Biochemist: The target is a VRR-NUC domain-containing protein from Hyphomicrobiales: METRIVNDIPEWRYQAAVIARLHALEDDGYPLTCAGDMNRAKRSRRERMEAKVTGLTAGEPDVRVYVTGGVLLSIEVKTPTGSRSKNQKDRHKKLTDLGFIVITAKAATPEELADEVERIVRSYL

The starting antibody Fv, numbered sequentially along each chain, is: VH: QVQLVQSGAEVKKPGASVKVSCKASGYTFTKYFINWMRQAPGQGLEWMGWIFPDFGRTTYADKFQGRVTFTLDTSISTAYMELSRLRSDDTAVYYCARLVTTPSGKPDSAIWGQGTLVTVSS VL: DVVMTQSPLSLPVTLGQPASISCRSSQSLEGKYRKKYLHWYLQKPGQSPQLLIYEGSKRASGVPDRFSGSGSGTDFTLKISRVEAEDVGVYYCMQDLYGRPTFGQGTKLEIK

Predicted starting complex, target first:
Amino acid sequence: METRIVNDIPEWRYQAAVIARLHALEDDGYPLTCAGDMNRAKRSRRERMEAKVTGLTAGEPDVRVYVTGGVLLSIEVKTPTGSRSKNQKDRHKKLTDLGFIVITAKAATPEELADEVERIVRSYL
Amino acid sequence: QVQLVQSGAEVKKPGASVKVSCKASGYTFTKYFINWMRQAPGQGLEWMGWIFPDFGRTTYADKFQGRVTFTLDTSISTAYMELSRLRSDDTAVYYCARLVTTPSGKPDSAIWGQGTLVTVSS
Amino acid sequence: DVVMTQSPLSLPVTLGQPASISCRSSQSLEGKYRKKYLHWYLQKPGQSPQLLIYEGSKRASGVPDRFSGSGSGTDFTLKISRVEAEDVGVYYCMQDLYGRPTFGQGTKLEIK
């Protein structure tokens, strides 16, 4: 019997749990707001060209958290088996070289990832 | 199993400083807040602040701002609390703890150290 | 900071009888998605505090079902249906809204 752990939960479910958690905190009056995007969304050939020429950037972190005091947290969400691509590593380095906070967050389940991201965000409040 | 083990009791004179250690085991030290509380003899619990080890971020309760410093040695999974310019009313048991995490609040995430008695007397 | 007020501060109880402890906060501890940022700890004589109830009403692992928590908004209650000798100690409510915990004054439960 094979004992390897296999992750069947897609990464977008992890990102969705994080965003829902951040919205809930904002609704509860925490001094933050957030935005996510779908850099990895499937696109037609035309849509890919349009996205590129309007600024979609490979490796950009999918979640941004704006926190009181002018703090921006850029968060890359990964499944438990996921790792950063070359594009992500290159982009993250460029952002951190400019002085921005970039965080890679990874957990076993979407709910655990939301918990981890919440702890990280709370450490900046 | 999850454990927080604190350094032993200390006796200090007014004006001195004390540094209490809190060694963690059984969990990923850098992923969880370490809170510090104290309890004066016969009194209730008083929160002093927290440190988040992964990013070294700290928050101090207003009462202790300027007198308390939280530090870490991540190589040995240990947090430290240093309280300076001690007064006799700083006599208390000092605790480190992982408090229950919000919003998921799993019950086994809440664990307290055994406490460290600090006595400040002339 | 959120002020937590417990009553009573001293609670003598006869073995086998029920006990009730009240905790009131200076602001609502109930989030929009109904998360409750209120927790109960017991500190037995000579011991560190231990979690009893989290998020208003959820029992921590190993806590007997004679302990129950209820309440919402600013008013919360801890109940013990039948007090046993091992329940002696000081009970604290604690809030962790916005990451700056505060405790109630404590309720000392003693056997008459």

Structural biologist: The structures are all modeled, so every effect on binding is a prediction rather than a measurement.

Biochemist: What does heavy F33→T do in CDR-H1?

Structural biologist: Predicted binding is far weaker, so the starting design remains the incumbent. The phenylalanine lies against R119, R122 and S123 on a target helix. Threonine is probably too small to cover that patch, though the mutant has no reliable pose to inspect.

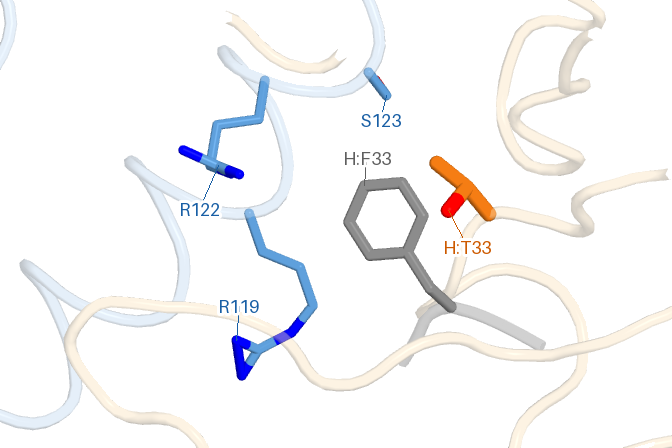
Heavy F33→T, with the old side chain gray, the new one orange, and target R119, R122 and S123 blue. Throughout, dashed lines are the polar contacts of just the one model drawn; only those that persist from model to model count as bonds in the text.

Biochemist: And heavy D54→Q in CDR-H2?

Structural biologist: It scores above the incumbent and replaces it. Aspartate has no lasting target contact, while glutamine grazes target I103 and I120. Elsewhere, heavy F55 gains contact with target Y124, heavy K106 forms a salt bridge with target E112, and light Y33 hydrogen-bonds to target D27. A neutral amide may suit those isoleucines better than a charge does.

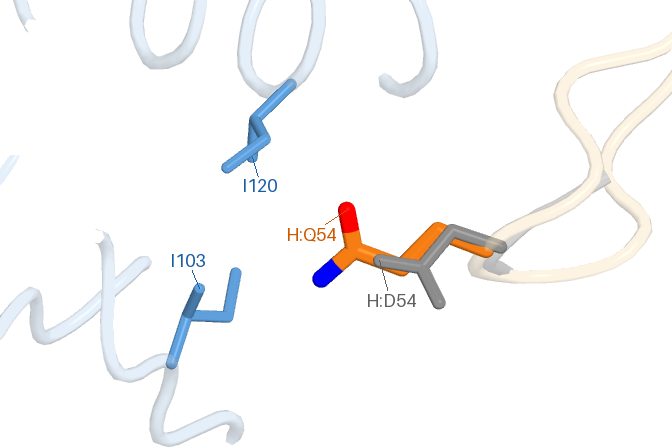
Heavy D54→Q beside target I103 and I120.

Biochemist: How does light Y98→L fare in CDR-L3?

Structural biologist: It is predicted to be tolerated, with no real gain, so tyrosine stays. Leucine still rests against target Y30, and a backbone hydrogen bond to that residue replaces tyrosine's bond to the target D28 backbone. Heavy T102 also meets target D115, so gains may offset the loss.

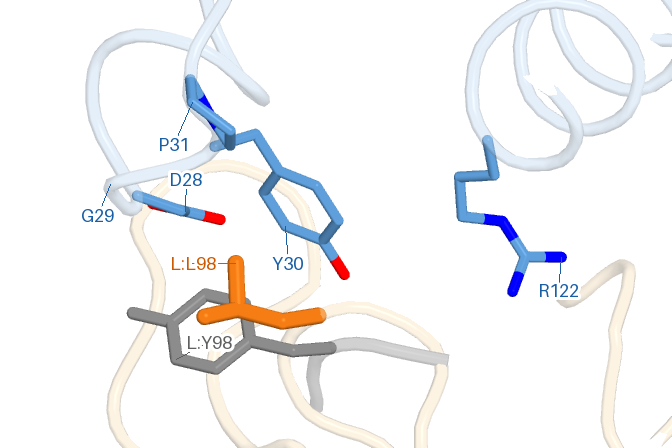
Light Y98→L with target D28, G29 and Y30.

Biochemist: What about heavy T101→E in CDR-H3?

Structural biologist: The predicted effect is positive, and this design becomes the incumbent. Threonine makes no consistent contact, whereas glutamate just reaches target R119 and R122. Attraction to those arginines plausibly helps, even though light Y33 loses its hydrogen bond to target D27.

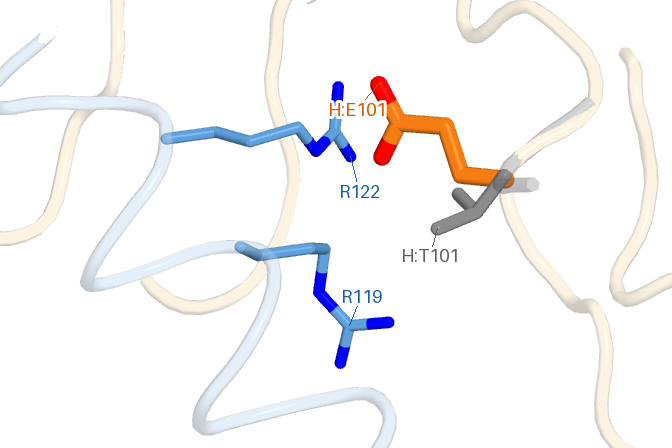
Heavy T101→E near target R119 and R122.

Biochemist: Suppose that loop takes heavy P103→G and G105→S together.

Structural biologist: Predicted binding is stronger, and both mutations carry forward. Proline leans on target R21, while glycine only brushes target R21 and D115. The new serine, at a previously unengaged position, sits against target E111 and hydrogen-bonds to target D115 through both backbone and side chain. Heavy K106 also settles against target E112. In exchange, heavy S104 loses its bond to target D115, light Y33 leaves target A24, and light Y98 loses its bond to the target D28 backbone. The loop may fit the acidic patch better, but neither mutation can take the credit alone.

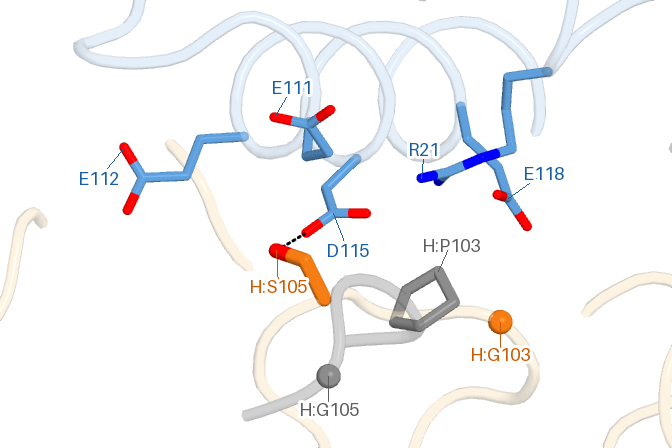
Heavy P103→G and G105→S with target R21, E111, E112 and D115.

Biochemist: What comes of heavy F52→W in CDR-H2 with light Y98→F?

Structural biologist: That design scores far below the incumbent and is dropped. Both rings keep their target partners: R119, I120 and S123 for heavy 52, and G29 and Y30 for light 98. However, heavy K31 loses its packing and salt bridge with target E116, and heavy F55 comes off target I120. The bulkier tryptophan may displace its neighbors, though the pair leaves the cause open.

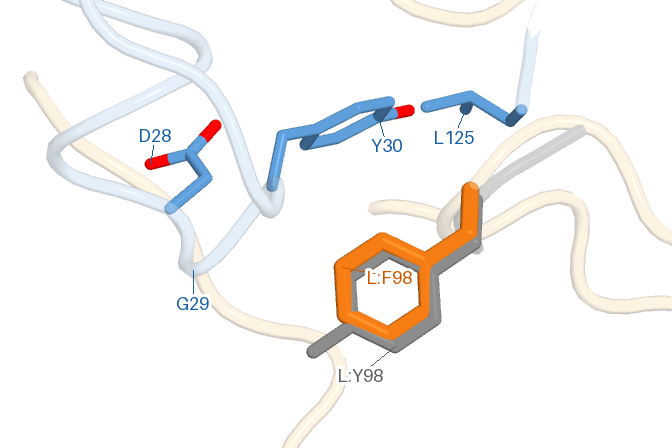
Light Y98→F with target D28, G29, Y30 and L125.

Biochemist: And light R34→G in CDR-L1?

Structural biologist: The predicted effect is neutral, and the incumbent stands. Neither residue holds a contact with the target, which probably explains the indifference.

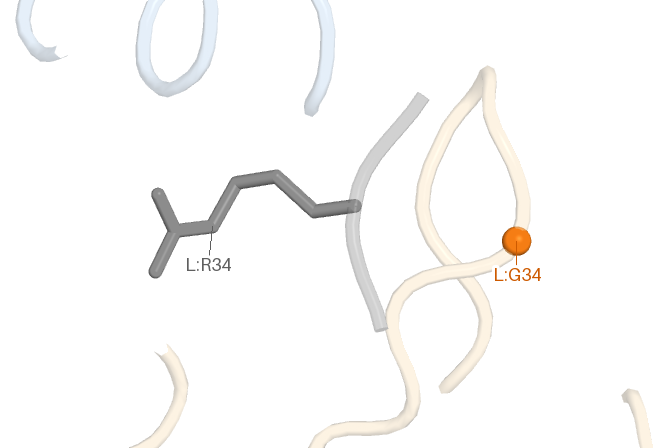
Light R34→G, with the old binder overlaid on the new pose.

Biochemist: Next door, what does light Y33→F do?

Structural biologist: It scores about level with the incumbent and is not kept. Tyrosine now only skims target D27, and phenylalanine has no stable partner, so the hydroxyl seems to contribute little.

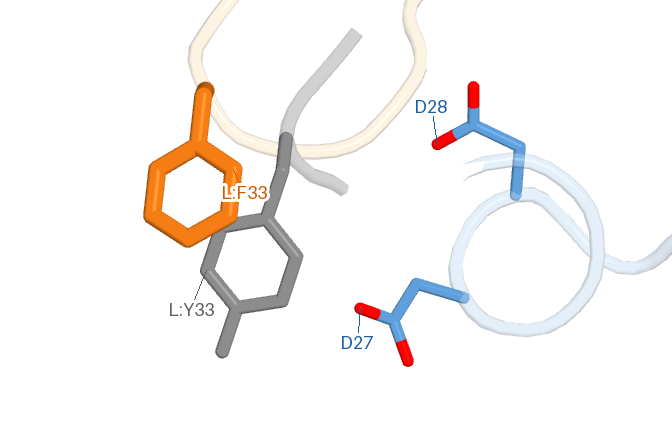
Light Y33→F near target D27 and D28.

Biochemist: How about heavy F52→Y with heavy R57→F?

Structural biologist: The pair is predicted to be severely damaging, so neither is adopted. In the incumbent, heavy F52 nestles against target R119, I120 and S123. Heavy R57, also in CDR-H2, lies along target S123 and Y124 and hydrogen-bonds to that serine's backbone. Phenylalanine's side chain cannot make this bond, and tyrosine's hydroxyl may crowd the helix. The mutant cannot be placed with confidence, so both explanations are inferences.

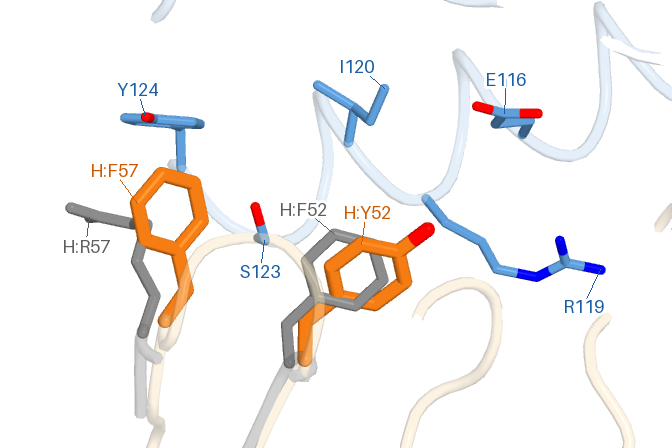
Heavy F52→Y and R57→F overlaid on the earlier pose, with target R119, I120, S123 and Y124.

Biochemist: What happens with heavy F55→V and light Y98→R?

Structural biologist: Predicted binding is weaker, and the incumbent holds. Valine keeps target I103 and Y124 but misses I120. Arginine still touches target Y30 but gives up the backbone bond to it and the contact with target G29. Heavy Q54 picks up target E116 and I120, yet target R122 loses its packing with heavy F33 and its salt bridge with heavy E101, and light Y37 no longer rests on target D28. Losing either ring could be responsible.

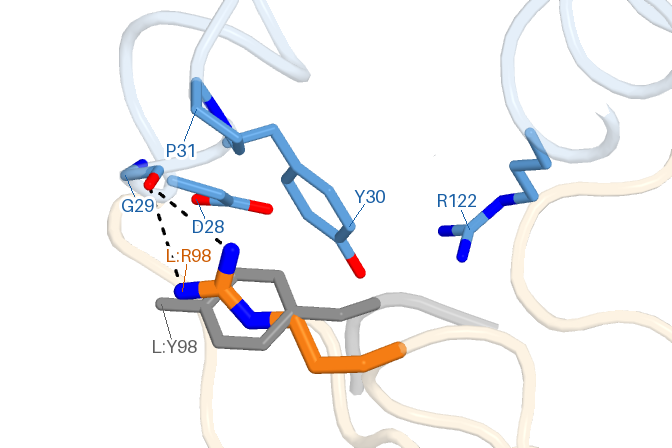
Light Y98→R with target D28, G29, Y30 and R122.

Biochemist: And heavy R57→I alone?

Structural biologist: The predicted effect is strongly negative, so arginine stays. No dependable pose emerges. Isoleucine's short, nonpolar side chain cannot bond to the target S123 backbone and may not reach target Y124. Since the design with phenylalanine here also fares badly, this position seems to need a long hydrogen-bond donor.

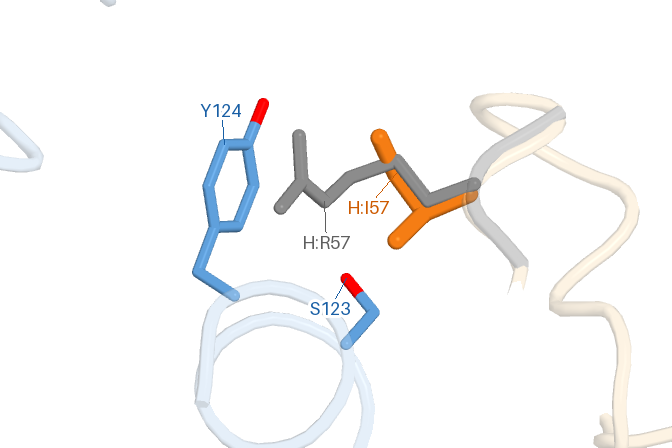
Heavy R57→I overlaid on the earlier pose, beside target S123 and Y124.

Biochemist: What of light R34→Y combined with light Y98→F?

Structural biologist: Predicted binding is essentially unchanged, and neither carries forward. Light 34 stays unengaged, while phenylalanine preserves the contacts with target G29 and Y30, including the backbone bond. That suggests heavy F52→W is the likelier culprit in the earlier pair containing light Y98→F.

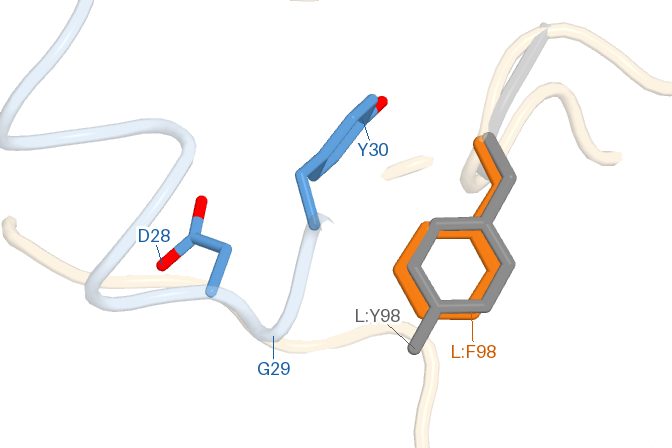
Light Y98→F beside target D28, G29 and Y30.

Biochemist: How does light R34→M compare?

Structural biologist: It scores roughly even with the incumbent, which remains. Like arginine, glycine and tyrosine here, methionine finds no lasting partner on the target.

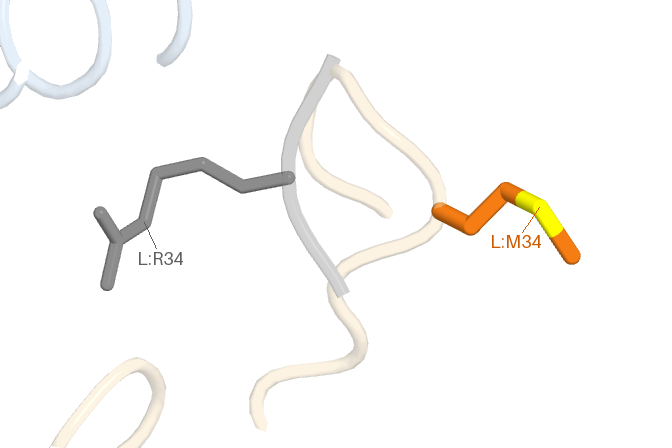
Light R34→M, with the old binder superimposed on the new pose.

Biochemist: And heavy G103→Q?

Structural biologist: It is predicted to be tolerated, without advantage, so glycine stays. Where glycine grazes target R21 and D115, glutamine presses against R21 and bonds to it through its own backbone. The contacts do not explain why this brings no gain.

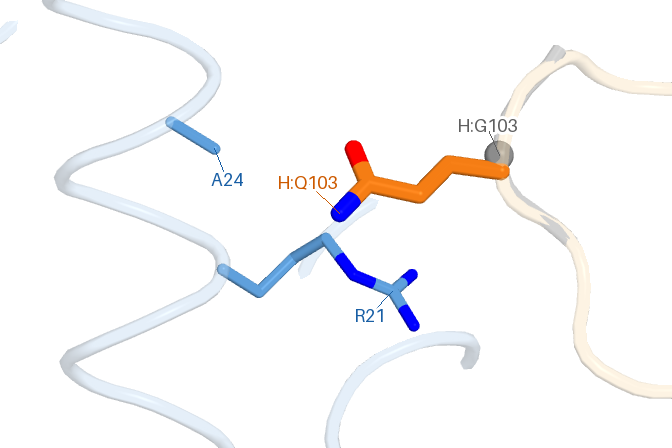
Heavy G103→Q with target R21 and A24.

Biochemist: What do heavy K31→E in CDR-H1 and heavy E101→D do together?

Structural biologist: The design scores below the incumbent and is set aside. Lysine forms a salt bridge with target E116 and a hydrogen bond to the target K106 backbone. Its replacement puts a negative charge beside that glutamate, although its backbone bonds to target R119. At heavy 101, the shorter aspartate keeps the salt bridge to target R122 but loses the incumbent's bridge and packing with target R119. Repulsion and lost reach may both contribute.

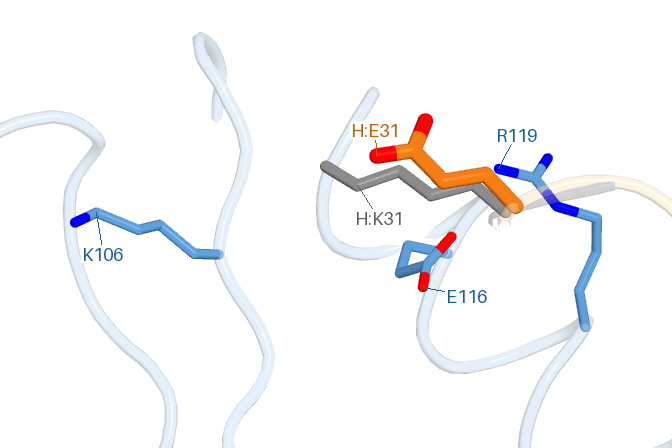
Heavy K31→E with target K106, E116 and R119.

Biochemist: Which design ranks highest overall?

Structural biologist: The one carrying heavy D54→Q, T101→E, P103→G and G105→S, with predicted binding far stronger than the starting design's: VH: QVQLVQSGAEVKKPGASVKVSCKASGYTFTKYFINWMRQAPGQGLEWMGWIFPQFGRTTYADKFQGRVTFTLDTSISTAYMELSRLRSDDTAVYYCARLVETGSSKPDSAIWGQGTLVTVSS VL: DVVMTQSPLSLPVTLGQPASISCRSSQSLEGKYRKKYLHWYLQKPGQSPQLLIYEGSKRASGVPDRFSGSGSGTDFTLKISRVEAEDVGVYYCMQDLYGRPTFGQGTKLEIK

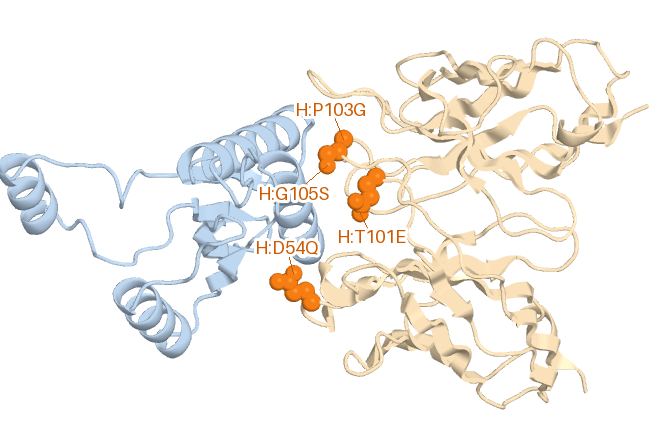
The whole final complex, with the target pale blue, the binder pale orange, and side chains that differ from the start as orange spheres.

Biochemist: So what does this target want from a binder?

Structural biologist: The predictions favor aromatic cover over the target helix from R119 to Y124, with phenylalanines at heavy 33, 52 and 55, supported by heavy Y32 and W50, and arginine at heavy 57 bonding to the target S123 backbone. Around that core they favor complementary charges: heavy K31 for target E116, heavy E101 for target R119 and R122, and heavy K106 for target E112. They also prefer neutral glutamine to aspartate at heavy 54, and a CDR-H3 that offers heavy S105 to target D115.

Light K32, Y37 and Y98 meet the target from D27 to Y30. Light 98 accepts leucine or phenylalanine, and light 33, light 34 and heavy 103 have some latitude. The clearest things to avoid are threonine in place of the heavy 33 ring and a nonpolar residue at heavy 57. On evidence from paired mutations only, the predictions also disfavor enlarging heavy 52, shrinking heavy 55 or 101, placing arginine at light 98, and making heavy 31 acidic.